# Editing a nanobody against a PAAR domain-containing protein

The target is a PAAR domain-containing protein from Paraburkholderia bonniea.

Target sequence: MGQLVKHGDPTTTGGIVIALTATMFEESRRLALHGDEATCGTCKGSFRIFGTADHMSENGRAMVQHGDKVMCPCGKNRVLTDSTMVYGDGGGGK

Starting nanobody, numbered sequentially along the chain: QVQLVESGGGLVQAGGSLRLSCTASGRVFNIYMMAWFRQAPGKEREFLATVFWRSGRTYYMDSVKGRFTISRDKGKNTVYLQMDSLKPEDTAVYYCTAMLRSSPFIRYWGQGTQVTVSS

Predicted complex (target, then binder):
């Protein structure tokens, strides 16, 4: 179970999540989807986020949760969030 | 404008402790998170720890987990880094950063404070 990442959230290397395509929002920020990008404080440019919150999706793209990888060359870049919206919070098979 | 001012750096013997502070001032409104980075000579800037302002939730890099503790005082807009069991390889300039909820793409940085750990 994990917190869902949104536009403007930080990354561990000092980057920022850029989530511009989802139609779902938390606290006035778009939620991030698999394939959205984030910058990296170490690597130049922006790189795709590999979203793993696959019980929640939009148009076939899984949501991104806290700790998901940013696919940049350093291998150390992960997204962080303090979102109140959580993935997999005990849905009991429904 | 947001200004971040670090303090508490200095020279310390290996095995010792040091507490860094960073105070945010200016147009500080609705802090989202504050964090510490460091940069040793000839190396890339390295993330150490973050604290989210609302929840107090923290995240640490493995290299400092158990030795460094980040905390915040919301009333003073201040983040702290308690550094214990210091080693010569902790020698670096330590930087404070902050993000505000109101400005999601602006990350503010302090000027840095030098920490030197001698053997």
């Amino acid at each position: 179970m994990g917190q869902l990442v949104k536009h403007g959230d930080p990354t561990t290397t000092g980057g920022i999540v850029i989530a511009l395509t989802a139609t779902m929002f938390e606290e006035s920020r778009r939620l991030a989807l698999h394939g959205d990008e984030a910058t990296c404080g170490t690597c130049k440019g922006s790189f795709r986020i590999f979203g793993t919150a696959d019980h929640m999706s939009e148009n076939g793209r899984a949501m991104v949760q806290h700790g998901d990888k940013v696919m940049c060359p350093c291998g150390k870049n992960r997204v962080l969030t303090d979102s109140t919206m959580v993935y997999g919070d005990g849905g009991g098979g429904k | 404008q947001v200004q971040l001012v670090e303090s508490g750096g200095g020279l310390v013997q290996a095995g010792g402790s040091l507490r860094l502070s960073c105070t945010a001032s200016g147009r500080v409104f609705n802090i989202y998170m504050m964090a510490w980075f460091r940069q040793a000579p000839g190396k890339e800037r390295e993330f150490l720890a973050t604290v989210f302002w609302r929840s107090g939730r923290t995240y640490y890099m493995d290299s400092v987990k158990g030795r460094f503790t980040i905390s915040r005082d919301k009333g003073k807009n201040t983040v702290y880094l308690q550094m214990d069991s210091l080693k010569p390889e902790d020698t670096a300039v330590y930087y404070c950063t902050a993000m505000l909820r109101s400005s999601p793409f602006i990350r503010y940085w302090g000027q840095g404070t030098q920490v030197t750990v001698s053997s």

All structures and outcomes here are computed rather than measured, so real binding may differ.

## Tyr32Lys/Tyr59Lys

Is Tyr32Lys/Tyr59Lys positive, negative or null for affinity?

Prediction: Strongly negative, most likely. In the starting binder, Tyr32 of CDR1 hydrogen-bonds to the target's Lys6, Asp9 and Asp82 backbone, while Tyr59 of CDR2 rests against the target's Thr12 and Leu80. The mutant cannot be placed reliably. Flexible, charged lysines probably substitute poorly for these rings, though either edit could be responsible.

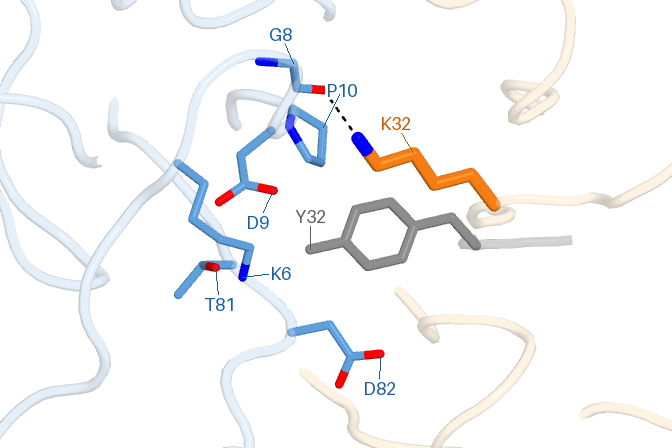
Tyr32Lys near Lys6, Asp9 and Asp82, with the old side chain gray, the new one orange and target residues blue. Only one of the repeated predictions is pictured each time, with dashes for its possible hydrogen bonds; the text goes by what most predictions agree on, which may be fewer bonds.

## Arg107Ile

For binding to the target, is Arg107Ile an upgrade or a downgrade?

Prediction: An upgrade. In the binder's CDR3, Arg107 touches the target's Gly14 and hydrogen-bonds to the Gly15 backbone. Isoleucine gives up that bond but lies against both Gly14 and Ile16, suggesting that this patch rewards nonpolar contact. This mutant becomes the best design so far.

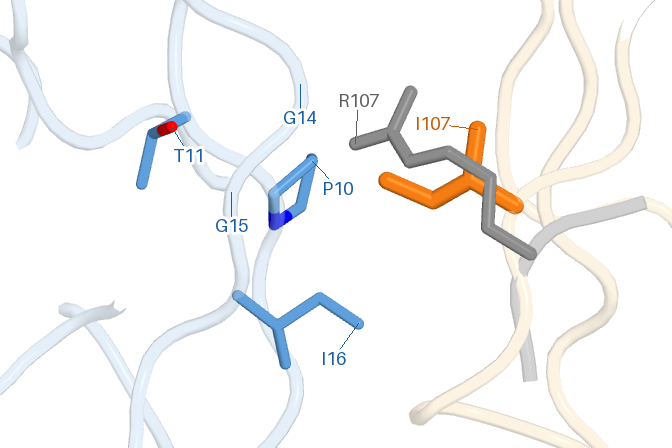
Arg107Ile beside the target's Gly14, Gly15 and Ile16.

## Ser55Gly/Arg57Lys

Should you worry that Ser55Gly/Arg57Lys might wreck binding?

Prediction: No, it seems to leave binding alone. In CDR2, Ser55 hydrogen-bonds to the target's Asp82, which glycine only grazes. Lys57 keeps arginine's hydrogen bond to the target's Gln3 but not its salt bridge to Asp82. Both lost bonds may be dispensable, or offset by added packing from the binder's Phe52 and Met99. Neither edit is kept.

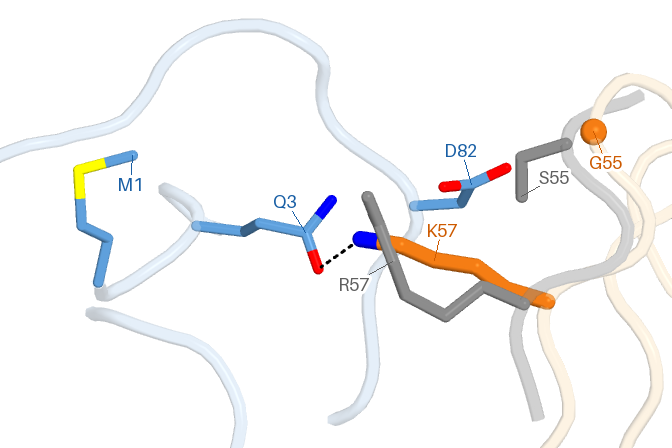
Ser55Gly/Arg57Lys with the target's Gln3 and Asp82.

## Ser55His/Ile107Asn

What is the effect of Ser55His/Ile107Asn on binding?

Prediction: Negative. The binder's His55 still hydrogen-bonds to the target's Asp82. Asn107 trades isoleucine's packing against the target's Gly14 and Ile16 for a bond to the Gly14 backbone, and the binder's Arg101 now sits near the like-charged target Arg29. Lost nonpolar contact may contribute, but the two edits share the result.

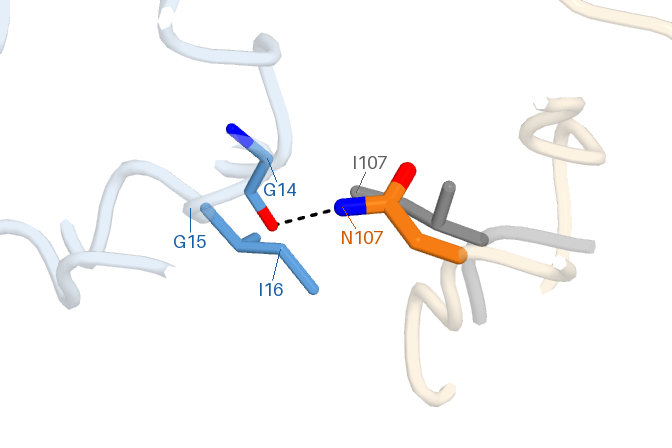
Ile107Asn next to the target's Gly14, Gly15 and Ile16.

## Ser55Arg/Ile107Arg

Should you prioritize Ser55Arg/Ile107Arg when choosing binders to make?

Prediction: No, deprioritize it; binding falls. The binder's Arg55 gains a salt bridge to the target's Asp82, while Tyr32 loses its bond to that residue's backbone. Arg107 recovers its bond to the target's Gly15 but leaves Ile16. The new salt bridge apparently cannot make up for undoing the earlier gain.

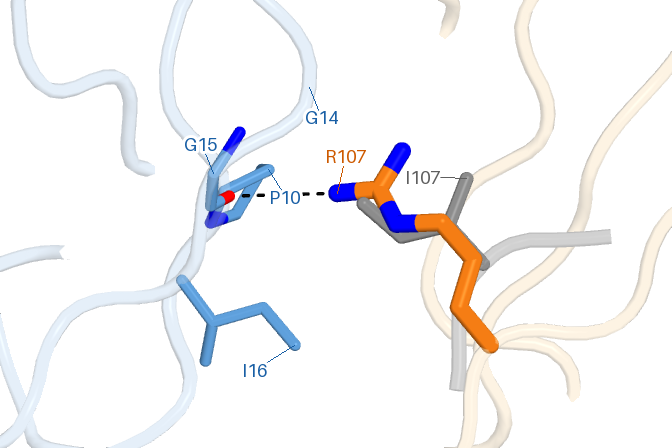
Ile107Arg with the target's Pro10, Gly14, Gly15 and Ile16.

## Ser55His

Would you rate Ser55His as positive, negative or null for affinity?

Prediction: Strongly negative, most likely. Like serine, the binder's histidine hydrogen-bonds to the target's Asp82, and it also presses against it. A ring may be too bulky here, but the contacts explain neither the size of the drop nor why histidine fared less badly alongside Asn107.

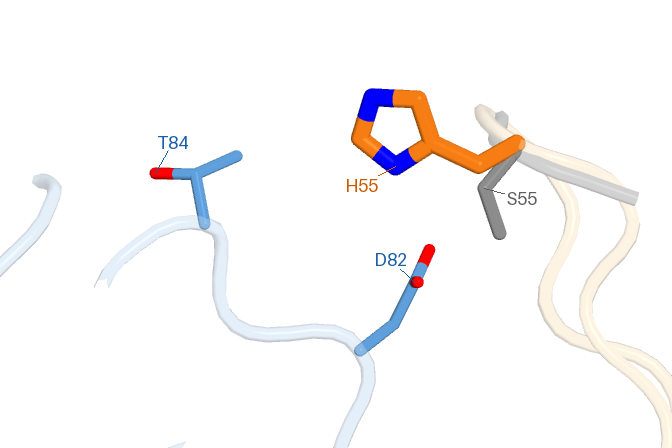
Ser55His near the target's Asp82 and Thr84.

## Ile106Asp

Is the Ile106Asp mutant an upgrade or a downgrade for binding?

Prediction: A large downgrade. Ile106 in CDR3 only brushes the target's Ile16, and aspartate makes no lasting contact. The neighboring binder residue Ile107, however, loses its contact with the target's Gly14. Perhaps Ile106 supports the shape of the loop in a way that a short, charged side chain cannot.

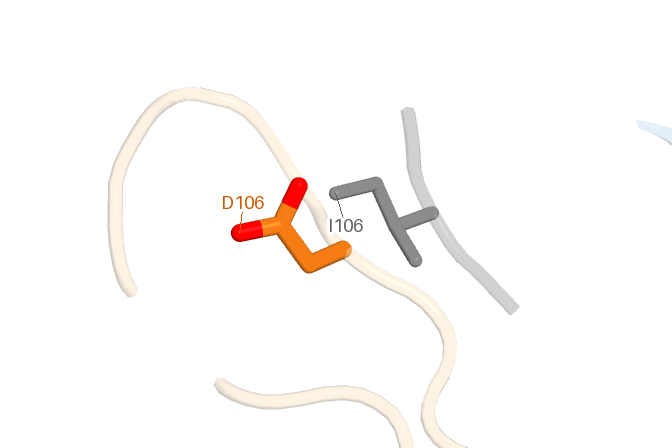
Ile106Asp, with no target residue close enough to be drawn.

## Phe52Ile/Arg54Gln

Is there reason to fear that Phe52Ile/Arg54Gln will harm binding?

Prediction: Yes, binding worsens sharply. In CDR2, Phe52 lies across the target's Leu80, Thr81 and Asp82, and Arg54 forms a salt bridge with the target's Glu27. The mutant finds no dependable binding position. Isoleucine lacks the flat ring and glutamine lacks the charge, and either loss could matter.

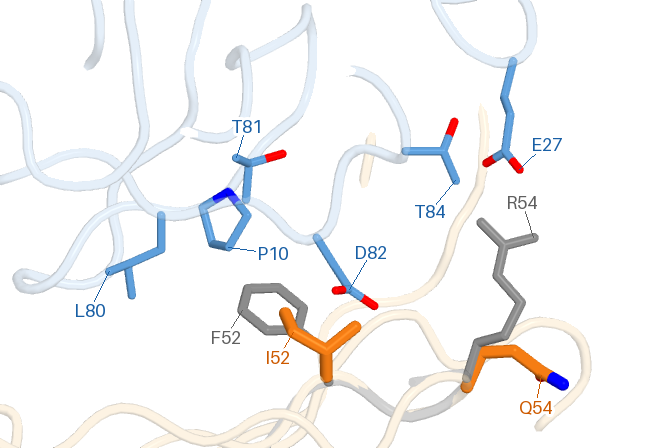
Phe52Ile/Arg54Gln laid onto the earlier design's pose, near the target's Glu27, Leu80, Thr81 and Asp82.

## Phe52Glu/Arg54Ile

In brief, what does Phe52Glu/Arg54Ile do to binding?

Prediction: It weakens it greatly. Again the binder's placement is uncertain. Glutamate would bring a negative charge near the target's Asp82, where the ring used to sit, and isoleucine cannot pair with the target's Glu27. Both are plausible costs that this mutant cannot separate.

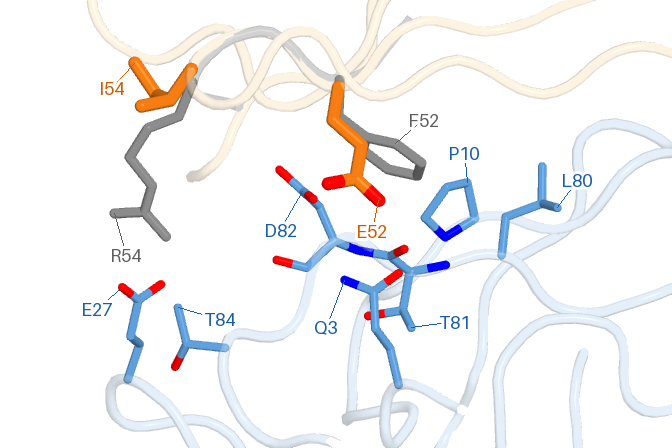
Phe52Glu/Arg54Ile laid onto the earlier design's pose, with the target's Glu27, Leu80 and Asp82.

## Tyr32Gln/Arg57Ala

Does Tyr32Gln/Arg57Ala deserve priority among binders to make?

Prediction: No; binding falls steeply. Besides its hydrogen bonds, the binder's Tyr32 fits against the target's Asp9, Pro10 and Asp82. Glutamine can hydrogen-bond but has no ring, and alanine cannot replace Arg57's bonds to the target's Gln3 and Asp82. No trustworthy complex emerges, so the actual new contacts are unknown.

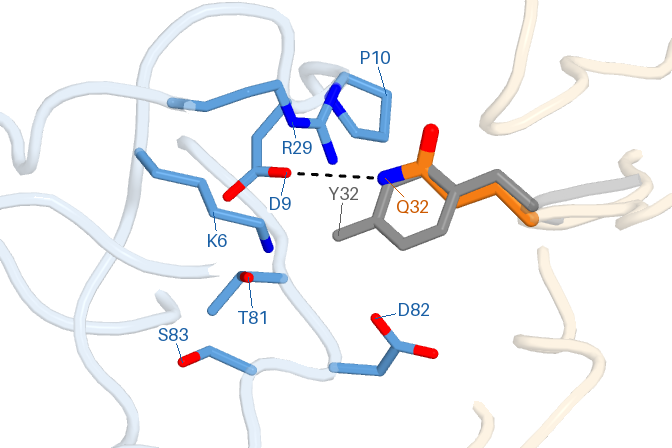
Tyr32Gln among the target's Lys6, Asp9, Pro10 and Asp82.

## Arg101Met

How does Arg101Met rate for affinity: positive, negative or null?

Prediction: Negative, most likely. In CDR3, methionine keeps the backbone hydrogen bond to the target's Arg29 but replaces a salt bridge to Glu27 with simple packing. The binder's Tyr32 and Met99 also lose the target's Pro10, and Phe37 loses Thr13. The cost may lie in this wider loosening as much as in the missing charge.

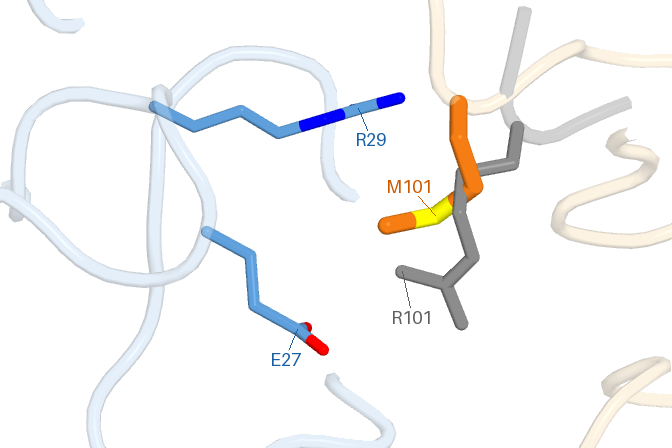
Arg101Met beside the target's Glu27 and Arg29.

## Phe52Trp/Pro104Ser

For binding, is Phe52Trp/Pro104Ser an upgrade or a downgrade?

Prediction: A large downgrade. The mutant has no convincing placement on the target. Tryptophan may overfill the space Phe52 occupies against the target's Leu80, Thr81 and Asp82. Serine may also loosen CDR3, where the rigid Pro104 touches the target's Gly8 and Arg29.

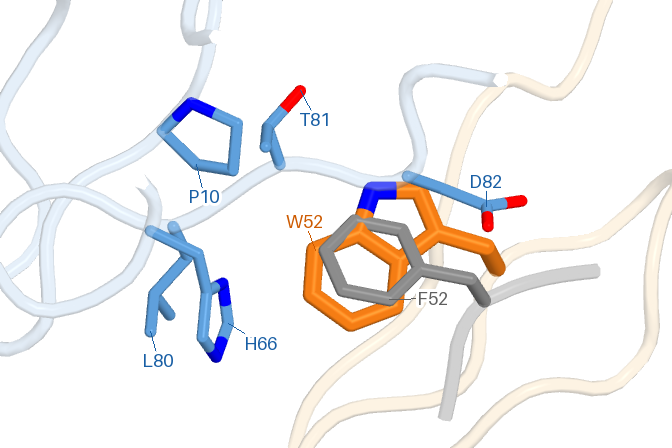
Phe52Trp near the target's Pro10, Leu80, Thr81 and Asp82.

## Arg57Lys/Ile107Tyr

Should you be worried about what Arg57Lys/Ile107Tyr does to binding?

Prediction: No, it should enhance it. The binder's Lys57 keeps the bond to the target's Gln3 and drops the Asp82 salt bridge. Tyr107 covers the target's Pro10, Gly14, Gly15 and Ile16 and hydrogen-bonds to the Thr11 and Gly15 backbone. Glycines leave the backbone exposed, which probably suits a flat ring with a polar group. Both edits enter the best design so far.

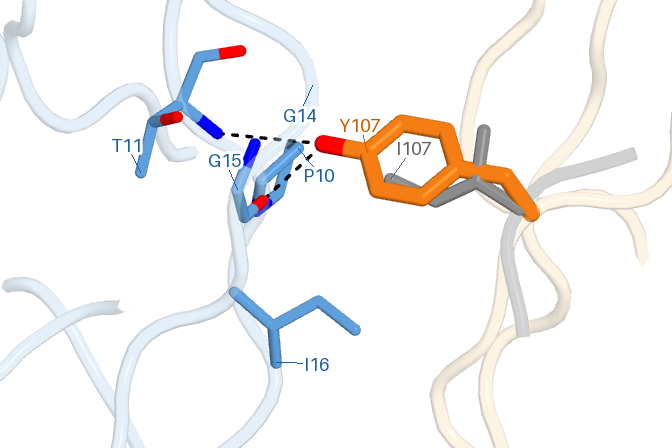
Ile107Tyr with the target's Pro10, Thr11, Gly14, Gly15 and Ile16.

## Tyr107Ile

What is the effect of Tyr107Ile on binding?

Prediction: Negative. Back at position 107 of the binder, isoleucine touches only the target's Ile16, and both backbone hydrogen bonds vanish. Because Lys57 stays in place, this mutant isolates tyrosine's advantage over isoleucine. Tyr107 is retained.

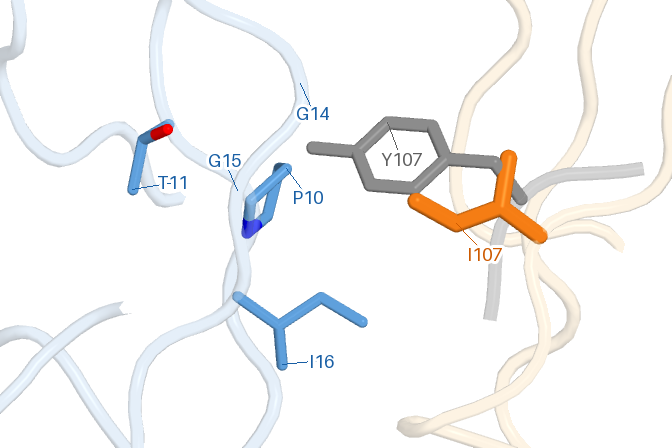
Tyr107Ile next to the target's Pro10, Thr11, Gly14, Gly15 and Ile16.

## Ser55Gly/Phe105Tyr

Should Ser55Gly/Phe105Tyr be prioritized for making?

Prediction: No, deprioritize it; binding falls. The binder's Gly55 again gives up the hydrogen bond to the target's Asp82. In CDR3, Phe105 nestles against the target's His7, Gly8 and Arg29, whereas tyrosine contacts Ile16 instead. Since Gly55 was tolerated in an earlier pair, the added hydroxyl is the likelier cause, though it is not tested alone.

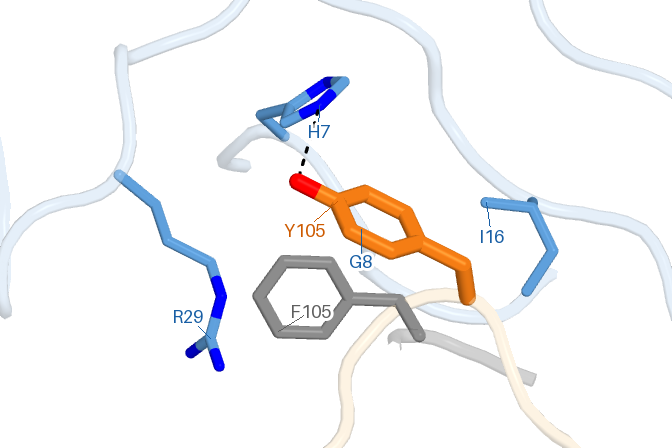
Phe105Tyr among the target's His7, Gly8, Ile16 and Arg29.

## Arg101Ser/Tyr107Trp

Is Arg101Ser/Tyr107Trp positive, negative or null for affinity?

Prediction: Positive, most likely. The binder's Ser101 loses the salt bridge to the target's Glu27 and scarcely reaches Arg29, so that bridge appears nonessential. Trp107 spreads over the target's Pro10, Gly14 and Ile16 and hydrogen-bonds to the Gly14 and Gly15 backbone. The broader ring may help, as may removing a positive charge near Arg29. Both edits join the best design so far.

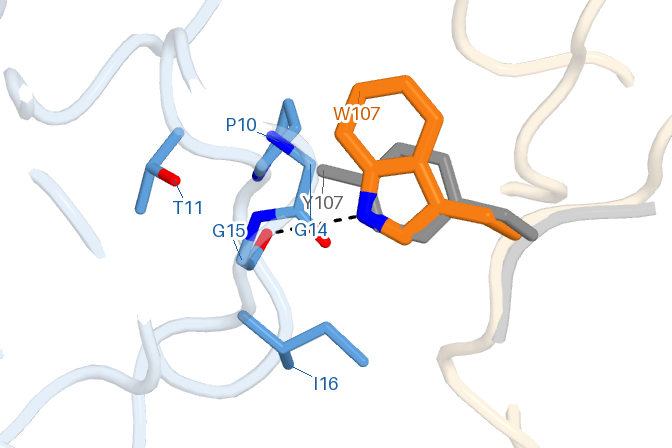
Tyr107Trp with the target's Pro10, Gly14, Gly15 and Ile16.

## Met99Leu/Trp107Arg

Is Met99Leu/Trp107Arg an upgrade or a downgrade for binding?

Prediction: A large downgrade. In CDR3, Leu99 keeps methionine's contact with the target's Pro10 and adds Ile16. Arg107 holds only the target's Gly14, and the binder's Tyr32 shifts from Thr81 toward Arg29. Losing the tryptophan ring fits the earlier trend at 107, although leucine may contribute.

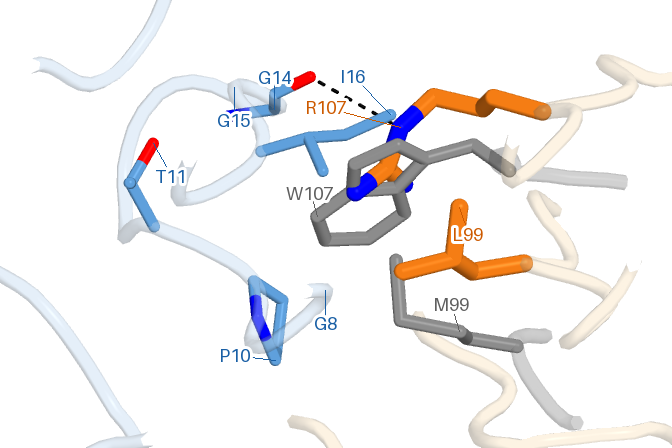
Met99Leu/Trp107Arg near the target's Pro10, Gly14, Gly15 and Ile16.

## What this target wants from a binder

The best design overall carries Arg57Lys/Arg101Ser/Arg107Trp. It has a confidently modelled interface and is predicted to bind far better than the starting nanobody.

Final sequence: QVQLVESGGGLVQAGGSLRLSCTASGRVFNIYMMAWFRQAPGKEREFLATVFWRSGKTYYMDSVKGRFTISRDKGKNTVYLQMDSLKPEDTAVYYCTAMLSSSPFIWYWGQGTQVTVSS

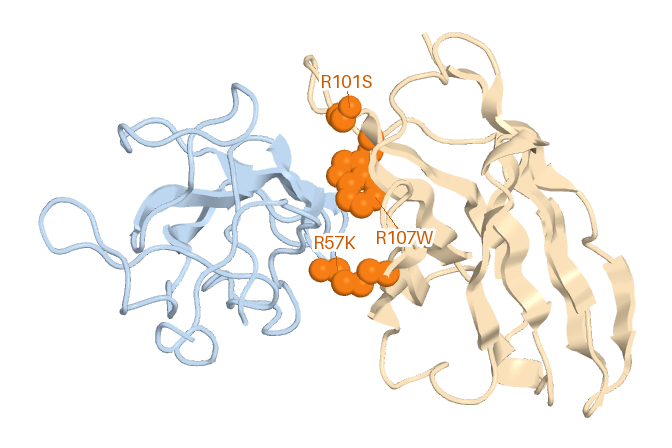
The final complex, with the target pale blue, the binder pale orange and side chains that differ from the start as orange spheres.

Most clearly, the predictions favor a large aromatic at binder position 107, covering the target's Pro10, Gly14 and Ile16 while hydrogen-bonding to nearby backbone. Tyrosine outperforms isoleucine, which outperforms arginine, and tryptophan, paired with Ser101, does best.

They also favor keeping the binder's other rings: Tyr32 at the target's Lys6, Asp9 and Asp82, Phe52 along Leu80 to Asp82, Tyr59 at Thr12 and Leu80, and Phe105 at His7, Gly8 and Arg29. That evidence comes only from paired edits. The binder's Met33 and framework Phe37 and Phe47 add nonpolar contacts but go untested.

Elsewhere on the binder, the predictions favor a small residue at 55, lysine or arginine at 57 to reach the target's Gln3, and keeping Arg54, Met99 and Ile106. They disfavor histidine at 55, methionine at 101, aspartate at 106, and arginine or asparagine at 107. Salt bridges from positions 57 and 101 appear expendable, while close aromatic packing with backbone hydrogen bonds seems to carry the modelled interface.